Nanobody variants against a bacterial glutaredoxin

An exposed loop phenylalanine is the most distinctive residue of this site on the target, a bacterial glutaredoxin. Everything said here about binding, structures and outcomes alike, is computed rather than measured.

Target sequence: MELVFVTREGCGLCEKAERALWALGVPYLRRDVDRDPELFARYTFRVPVLLWGEEVLLEGAFGERELVEVAARLGGGTWTR

Starting nanobody: DVQLVESGGGLVQPGGSLRLSCVASGFSVSDYAMGWVRQAPGKGLEWVSEIDPDGDTNYADSVKGRFAISRDNAKNTLYLQMNRLKPEDTAVYYCARGETTPTARLYAGQGTQVTVSS

Here is the predicted structure of the unmutated complex.
């Protein structure tokens, strides 16, 4: 199962969040909020958004600390398991 | 009842300026991410600018340096100052409120027309 990372070009918070995903080796599907009308309608003022299915796990300002905390809640502290 | 009413649009020459206003009722503009989206003729919605509850502002690259978003919390009003307008800025401009629930959709007013033409 893969996470979905909803982002926008030129968004500083999005870049910070994506660097954190890379730093922790989190696999994800990247989606541009401006290229999908359903994502635009829901998330245009909320990016960056990290989704698991329809659940918003994190949004707005998040980094490595928040990602580690979510991984612990999802059952074991590592992504990809 | 939640309501957003946009005004200030009009016909303007290239290089000109306009200030759009959005009067909100039923909620405080300081409690939500607020912003502007626009729709050019025959196109989809385009994100233009937003201001978050903390007052941080963000802009699309196409308007950065020319447009300025602001709000007046006492008047519960959002503004968009548009300078150095170009024909490609021609669109209906909508004031919009961000939602925080997973299923909620962007809430927007009825729009105000901006036409940039010589």
């Amino acid at each position: 199962m893969e996470l979905v990372f909803v982002t926008r070009e030129g968004c500083g918070l999005c870049e910070k969040a994506e660097r954190a995903l890379w730093a922790l080796g989190v696999p994800y599907l990247r989606r541009d909020v401006d290229r999908d009308p359903e994502l635009f309608a829901r998330y245009t003022f909320r990016v960056p958004v990290l989704l698991w299915g329809e659940e918003v796990l994190l949004e707005g300002a998040f980094g490595e600390r928040e990602l580690v905390e979510v991984a612990a809640r999802l059952g074991g502290g590592t992504w990809t398991r | 009842d939640v309501q957003l009413v946009e005004s200030g649009g009009g016909l303007v020459q290239p290089g000109g300026s306009l200030r759009l206003s959005c009067v909100a009722s039923g909620f405080s503009v300081s409690d939500y991410a607020m912003g502007w989206v626009r729709q050019a003729p025959g196109k989809g919605l385009e994100w233009v600018s937003e201001i978050d509850p903390d007052g941080d502002t963000n802009y699309a690259d196409s308007v950065k340096g020319r447009f300025a978003i602001s709000r007046d919390n006492a008047k519960n009003t959002l503004y968009l100052q548009m300078n150095r307008l170009k024909p490609e800025d021609t669109a209906v401009y909508y004031c919009a409120r961000g939602e925080t629930t997973p299923t909620a959709r962007l809430y927007a007013g009825q729009g105000t027309q901006v036409t940039v033409s010589s």

Numbering runs sequentially along each chain and follows no antibody scheme. The phenylalanine is target F45, flanked by T44 and R46, next to a helix carrying E38, F40, A41 and R42. At the start, binder V37, W47, E50, A96 and L106 gather around its ring, while binder V37, L45 and W47 cover target F40. Binder L106 also makes a main-chain hydrogen bond with target A41, and binder R105 forms a salt bridge with target E38.

1. A33I + T101E comes out ahead of the starting design in the prediction. Binder A33 only grazes target F45, whereas the longer isoleucine rests against the ring. At binder position 101, a marginal contact with target R46 becomes a backbone hydrogen bond. Either change could account for the gain, and both are carried forward.

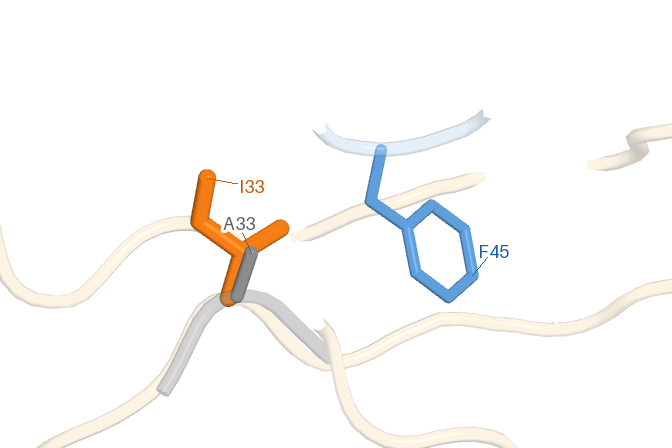
A33I beside target F45, with the old side chain in gray, the new one in orange and the target in blue. Only one of the repeated predictions is pictured each time, with dashes for its possible hydrogen bonds; some don't hold up in repeat predictions, and the text doesn't count them.

2. E50F + T100E falls far behind the best design so far. Binder E50 had lain against target F45, and T100 had brushed target R46, but the mutant cannot be placed reliably on the target. A rigid ring at 50 may crowd the interface, though its effect cannot be separated from that of the new charge at 100.

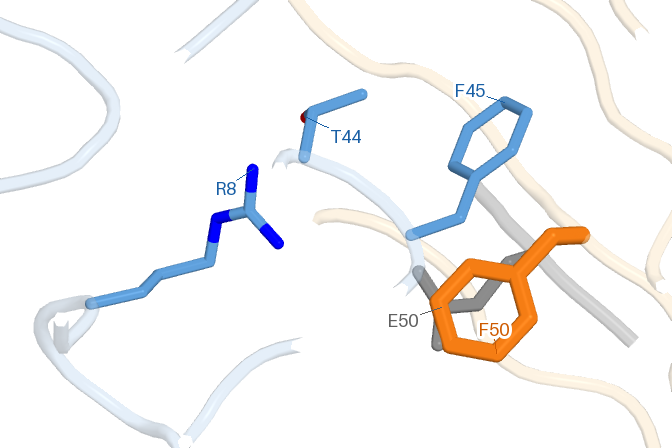
E50F with target R8, T44 and F45.

3. With L106D, the prediction puts the mutant behind. The leucine sits against target A41, T44 and F45, its backbone hydrogen-bonded to that of A41. Aspartate yields no dependable model of the complex, probably because a short, charged side chain gives up nonpolar contact and is costly to remove from water.

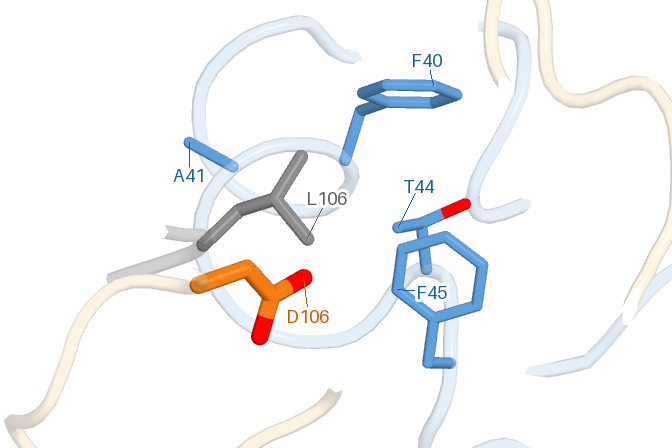
L106D among target F40, A41, T44 and F45.

4. E101Y comes out about level with the best design so far, so the glutamate stays. Tyrosine only skims target R46, and the backbone hydrogen bond is gone. Since the ranking hardly moves, that bond seems to contribute little.

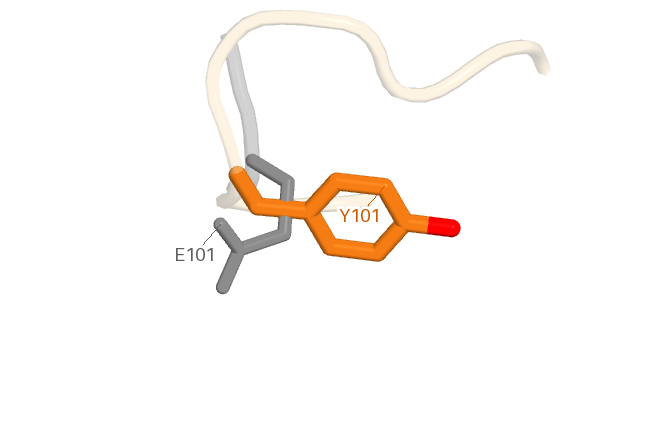
E101Y, with no target residue close enough to be drawn.

5. T103G moves ahead in the prediction and joins the best design so far. The threonine had only a glancing contact with target R42, and the glycine has no consistent partner in this model, so the contacts do not explain the gain. Glycine allows backbone angles that a branched residue resists, which might let the binder's loop settle more comfortably.

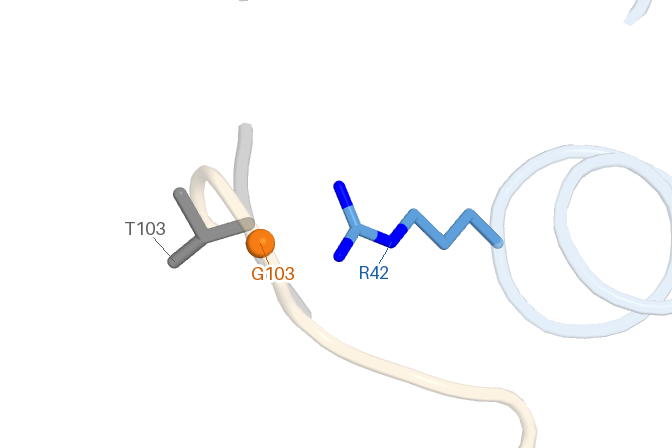
T103G next to target R42.

6. L106E lands far behind. The leucine's contacts with target A41, T44 and F45 give way to a complex too uncertain to interpret. Glutamate reaches farther than aspartate and still does poorly, which suggests that the trouble is a carboxylate in a largely nonpolar spot, more than side-chain length.

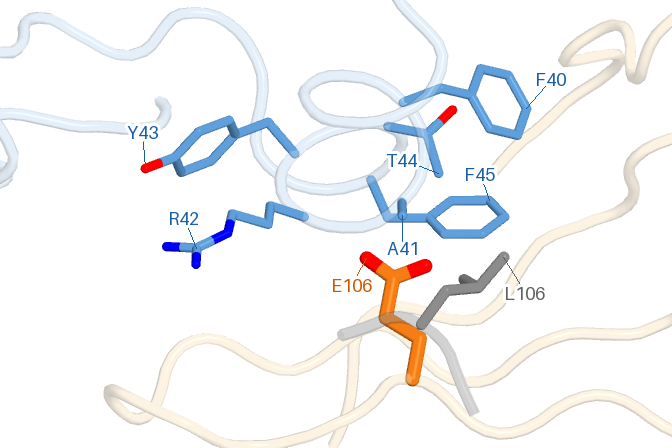
L106E with target F40, A41, R42, Y43, T44 and F45.

7. T100Q + R105A trails the best design so far by a wide margin. Glutamine at 100, like threonine, hardly reaches target R46. Alanine at 105 rests on target A41, but the salt bridge to target E38 disappears, and neighbouring binder L106 loses its packing against target T44 and F45. That loosening may be the real cost, although neither edit can be blamed alone.

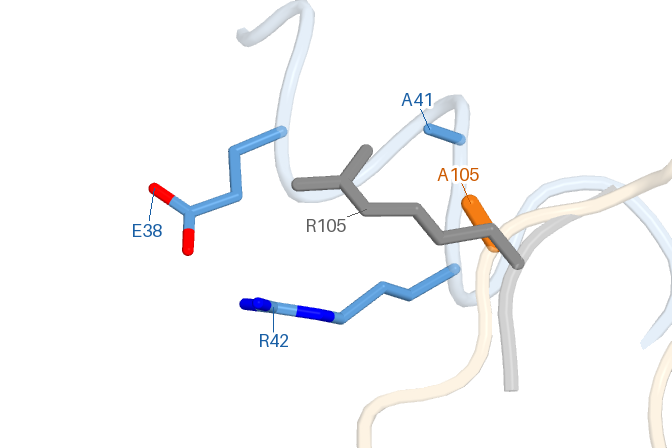
R105A with target E38, A41 and R42.

8. L106F comes out ahead and is carried forward. Phenylalanine keeps the main-chain hydrogen bond to target A41 and the contacts with A41, T44 and F45, and it also reaches target F40. Elsewhere in the loop, binder T100 gains a backbone hydrogen bond to target R46, and binder E101 recovers one that had lapsed. The larger ring plausibly fills the space by the target's phenylalanines better, steadying the loop as it does.

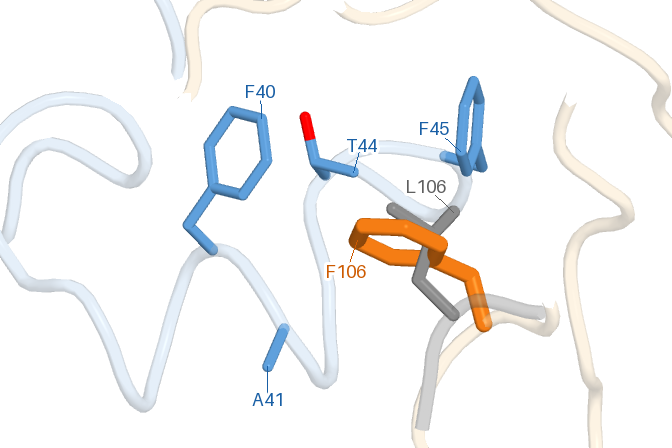
L106F among target F40, A41, T44 and F45.

9. The prediction places G98V far behind the best design so far. Binder G98 lies just within reach of target F45, and with valine there the nanobody finds no convincing position. A glycine that makes little contact can still matter: there may be no room for a side chain, or the loop may need its backbone freedom.

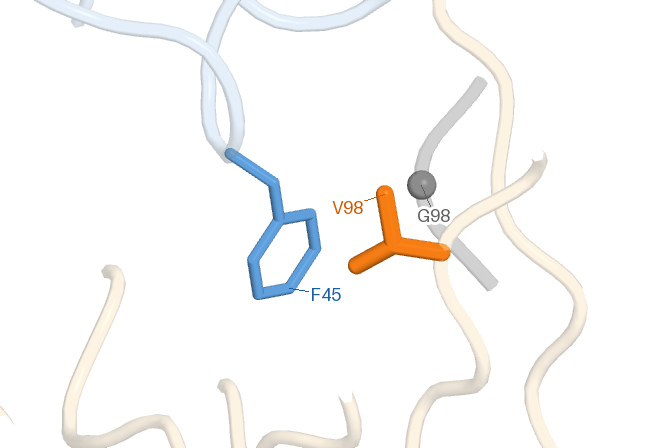
G98V beside target F45.

10. E101S leaves the prediction essentially unchanged and is not kept. Serine trades the backbone hydrogen bond to target R46 for a faint contact, much as tyrosine did. With acidic, aromatic and small polar residues faring alike, binder position 101 looks permissive.

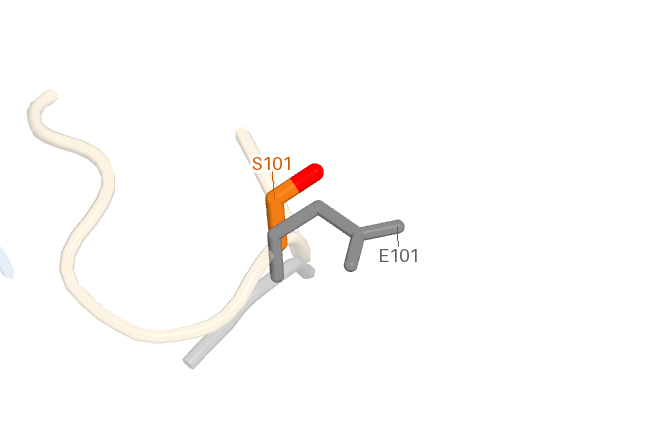
E101S, with no target residue near enough to show.

11. R105E roughly ties with the best design so far, which retains its arginine. That arginine pairs with target E38 but also sits near the positive charge of target R42. Glutamate loses both the attraction and the repulsion while still leaning on target A41, so the effects may cancel. The salt bridge appears dispensable, and its loss alone is unlikely to explain mutant 7.

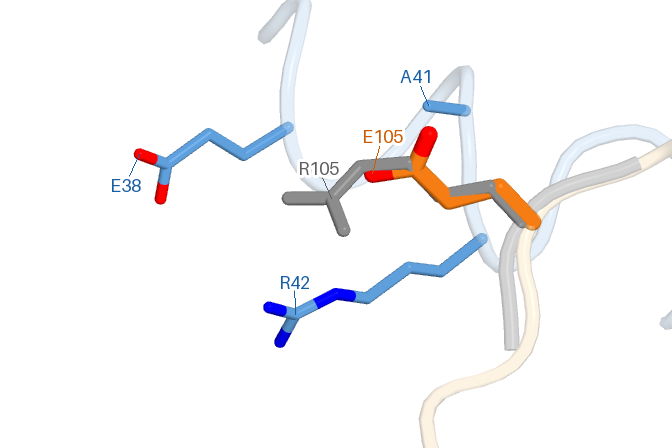
R105E with target E38, A41 and R42.

12. E50M comes out behind. Both glutamate and methionine lie against target F45, so the contacts offer no clear reason. Together with the earlier mutant containing E50F, this hints that the position prefers its polar carboxylate to a more hydrophobic group, even beside an aromatic ring.

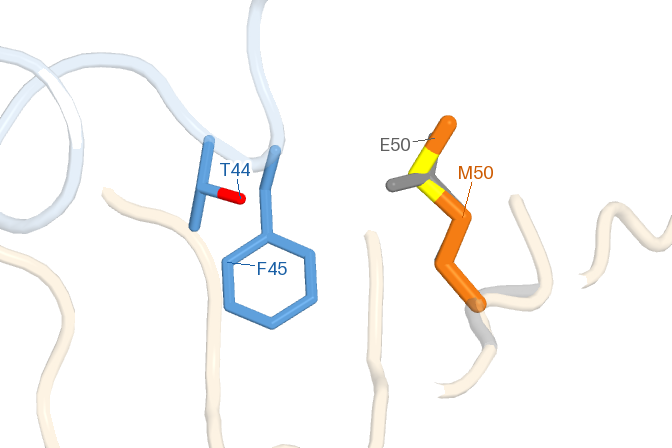
E50M next to target T44 and F45.

13. G35K + E99T drops far behind in the prediction. Binder G35 had been in slight contact with target F45, and binder E99 with target R46, but the mutant has no trustworthy docked arrangement. A long, charged lysine could intrude on the space that F45 occupies, though the edit at 99 may share the responsibility.

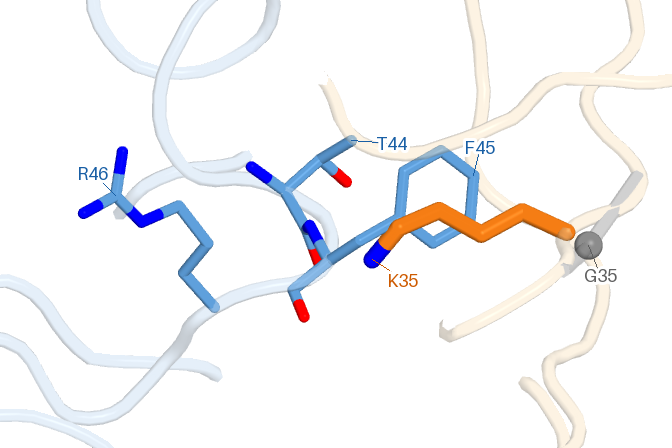
G35K laid onto the earlier design's pose, with target T44, F45 and R46.

14. G98I finishes a long way behind the best design so far. The glycine's light touch on target F45 is replaced by an unresolved interface, as it was with valine. Both substitutes branch close to the backbone, so crowding and backbone strain remain equally reasonable readings.

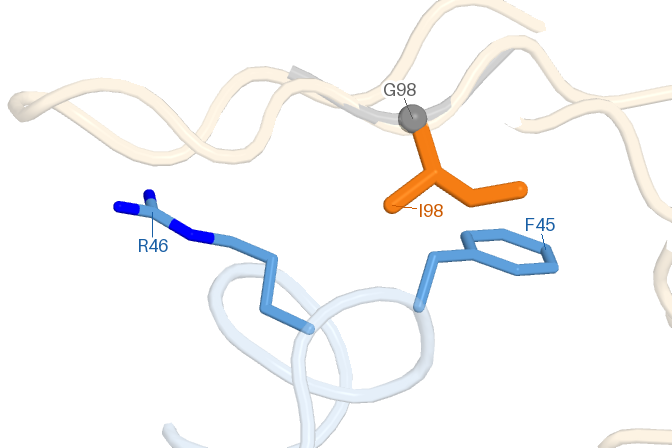
G98I superimposed on the earlier design's pose, with target F45 and R46.

15. For G98W + E101S, the prediction is far behind. No reliable complex remains in which to follow the old contacts with target F45 and R46. Because E101S alone made little difference, the tryptophan is the likely cause. It does not branch at its first side-chain carbon, so the problem at binder position 98 seems to extend beyond that shape.

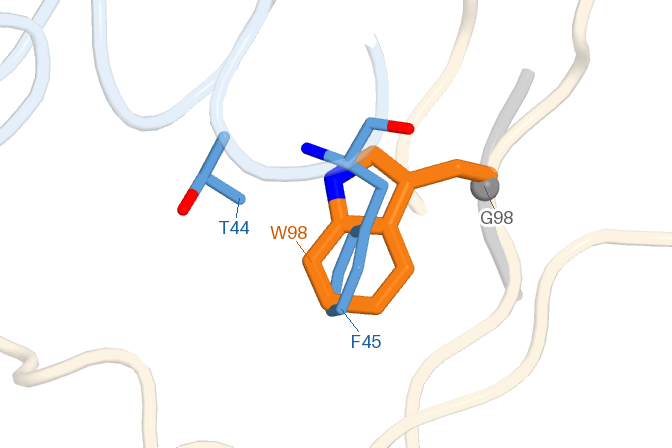
G98W laid onto the earlier design's pose, with target T44 and F45.

16. G35R comes out far behind the best design so far. Glycine at this position just meets target F45, and arginine leaves the binding mode undetermined. With no accompanying edit, this mutant shows that a long, positive side chain here is enough to upset the prediction, presumably by obstructing the ring's approach or burying a charge.

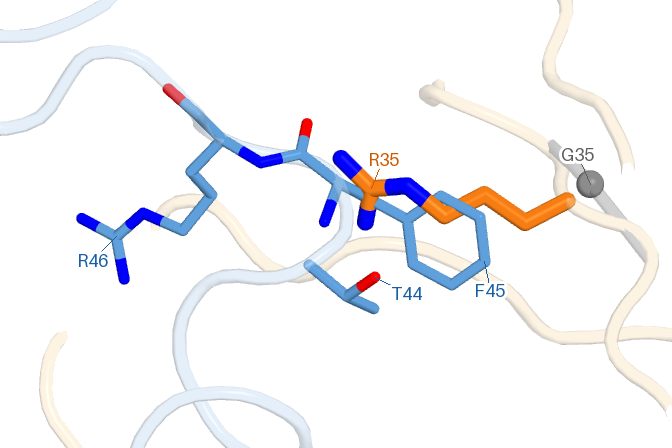
G35R superimposed on the earlier design's pose, with target T44, F45 and R46.

The best design overall is mutant 8, which carries A33I + T101E + T103G + L106F. It comes out far ahead of the start, with a confidently predicted interface.

Final sequence: DVQLVESGGGLVQPGGSLRLSCVASGFSVSDYIMGWVRQAPGKGLEWVSEIDPDGDTNYADSVKGRFAISRDNAKNTLYLQMNRLKPEDTAVYYCARGETEPGARFYAGQGTQVTVSS

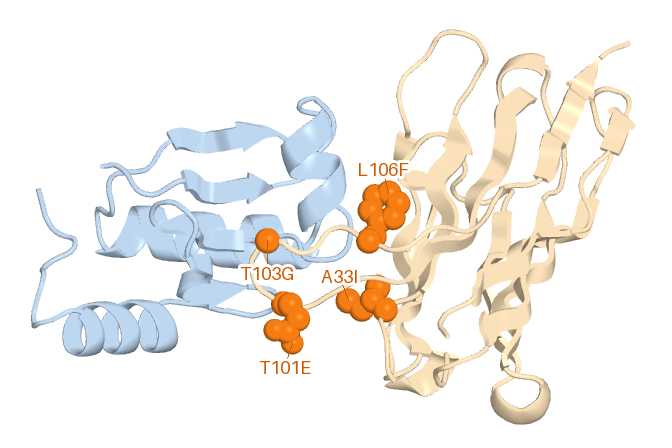
The whole final complex, with the target in pale blue, the binder in pale orange and the side chains that differ from the start as orange spheres.

What the predictions favor against this target is a close, mostly nonpolar fit around its F40 and F45. Binder I33, V37, L45, W47, A96 and F106 supply that surface, with W47 also reaching target R8. Binder position 106 does best with phenylalanine among the residues tried, its ring against both target phenylalanines and its backbone bonded to target A41. Isoleucine at 33 fits the same picture, although it was never tested alone. At binder position 50, glutamate is preferred to methionine.

Along the edge, binder T100 and E101 make backbone hydrogen bonds to target R46, and the favored glycine at 103 makes one to target R42 in the final model. Binder position 101 accepts varied side chains, and 105 tolerates a reversal of charge. The changes to avoid, on these predictions, lie close to target F45: an acidic residue at binder position 106, a long basic one at 35, or added bulk at 98. Both 35 and 98 are best left as glycine.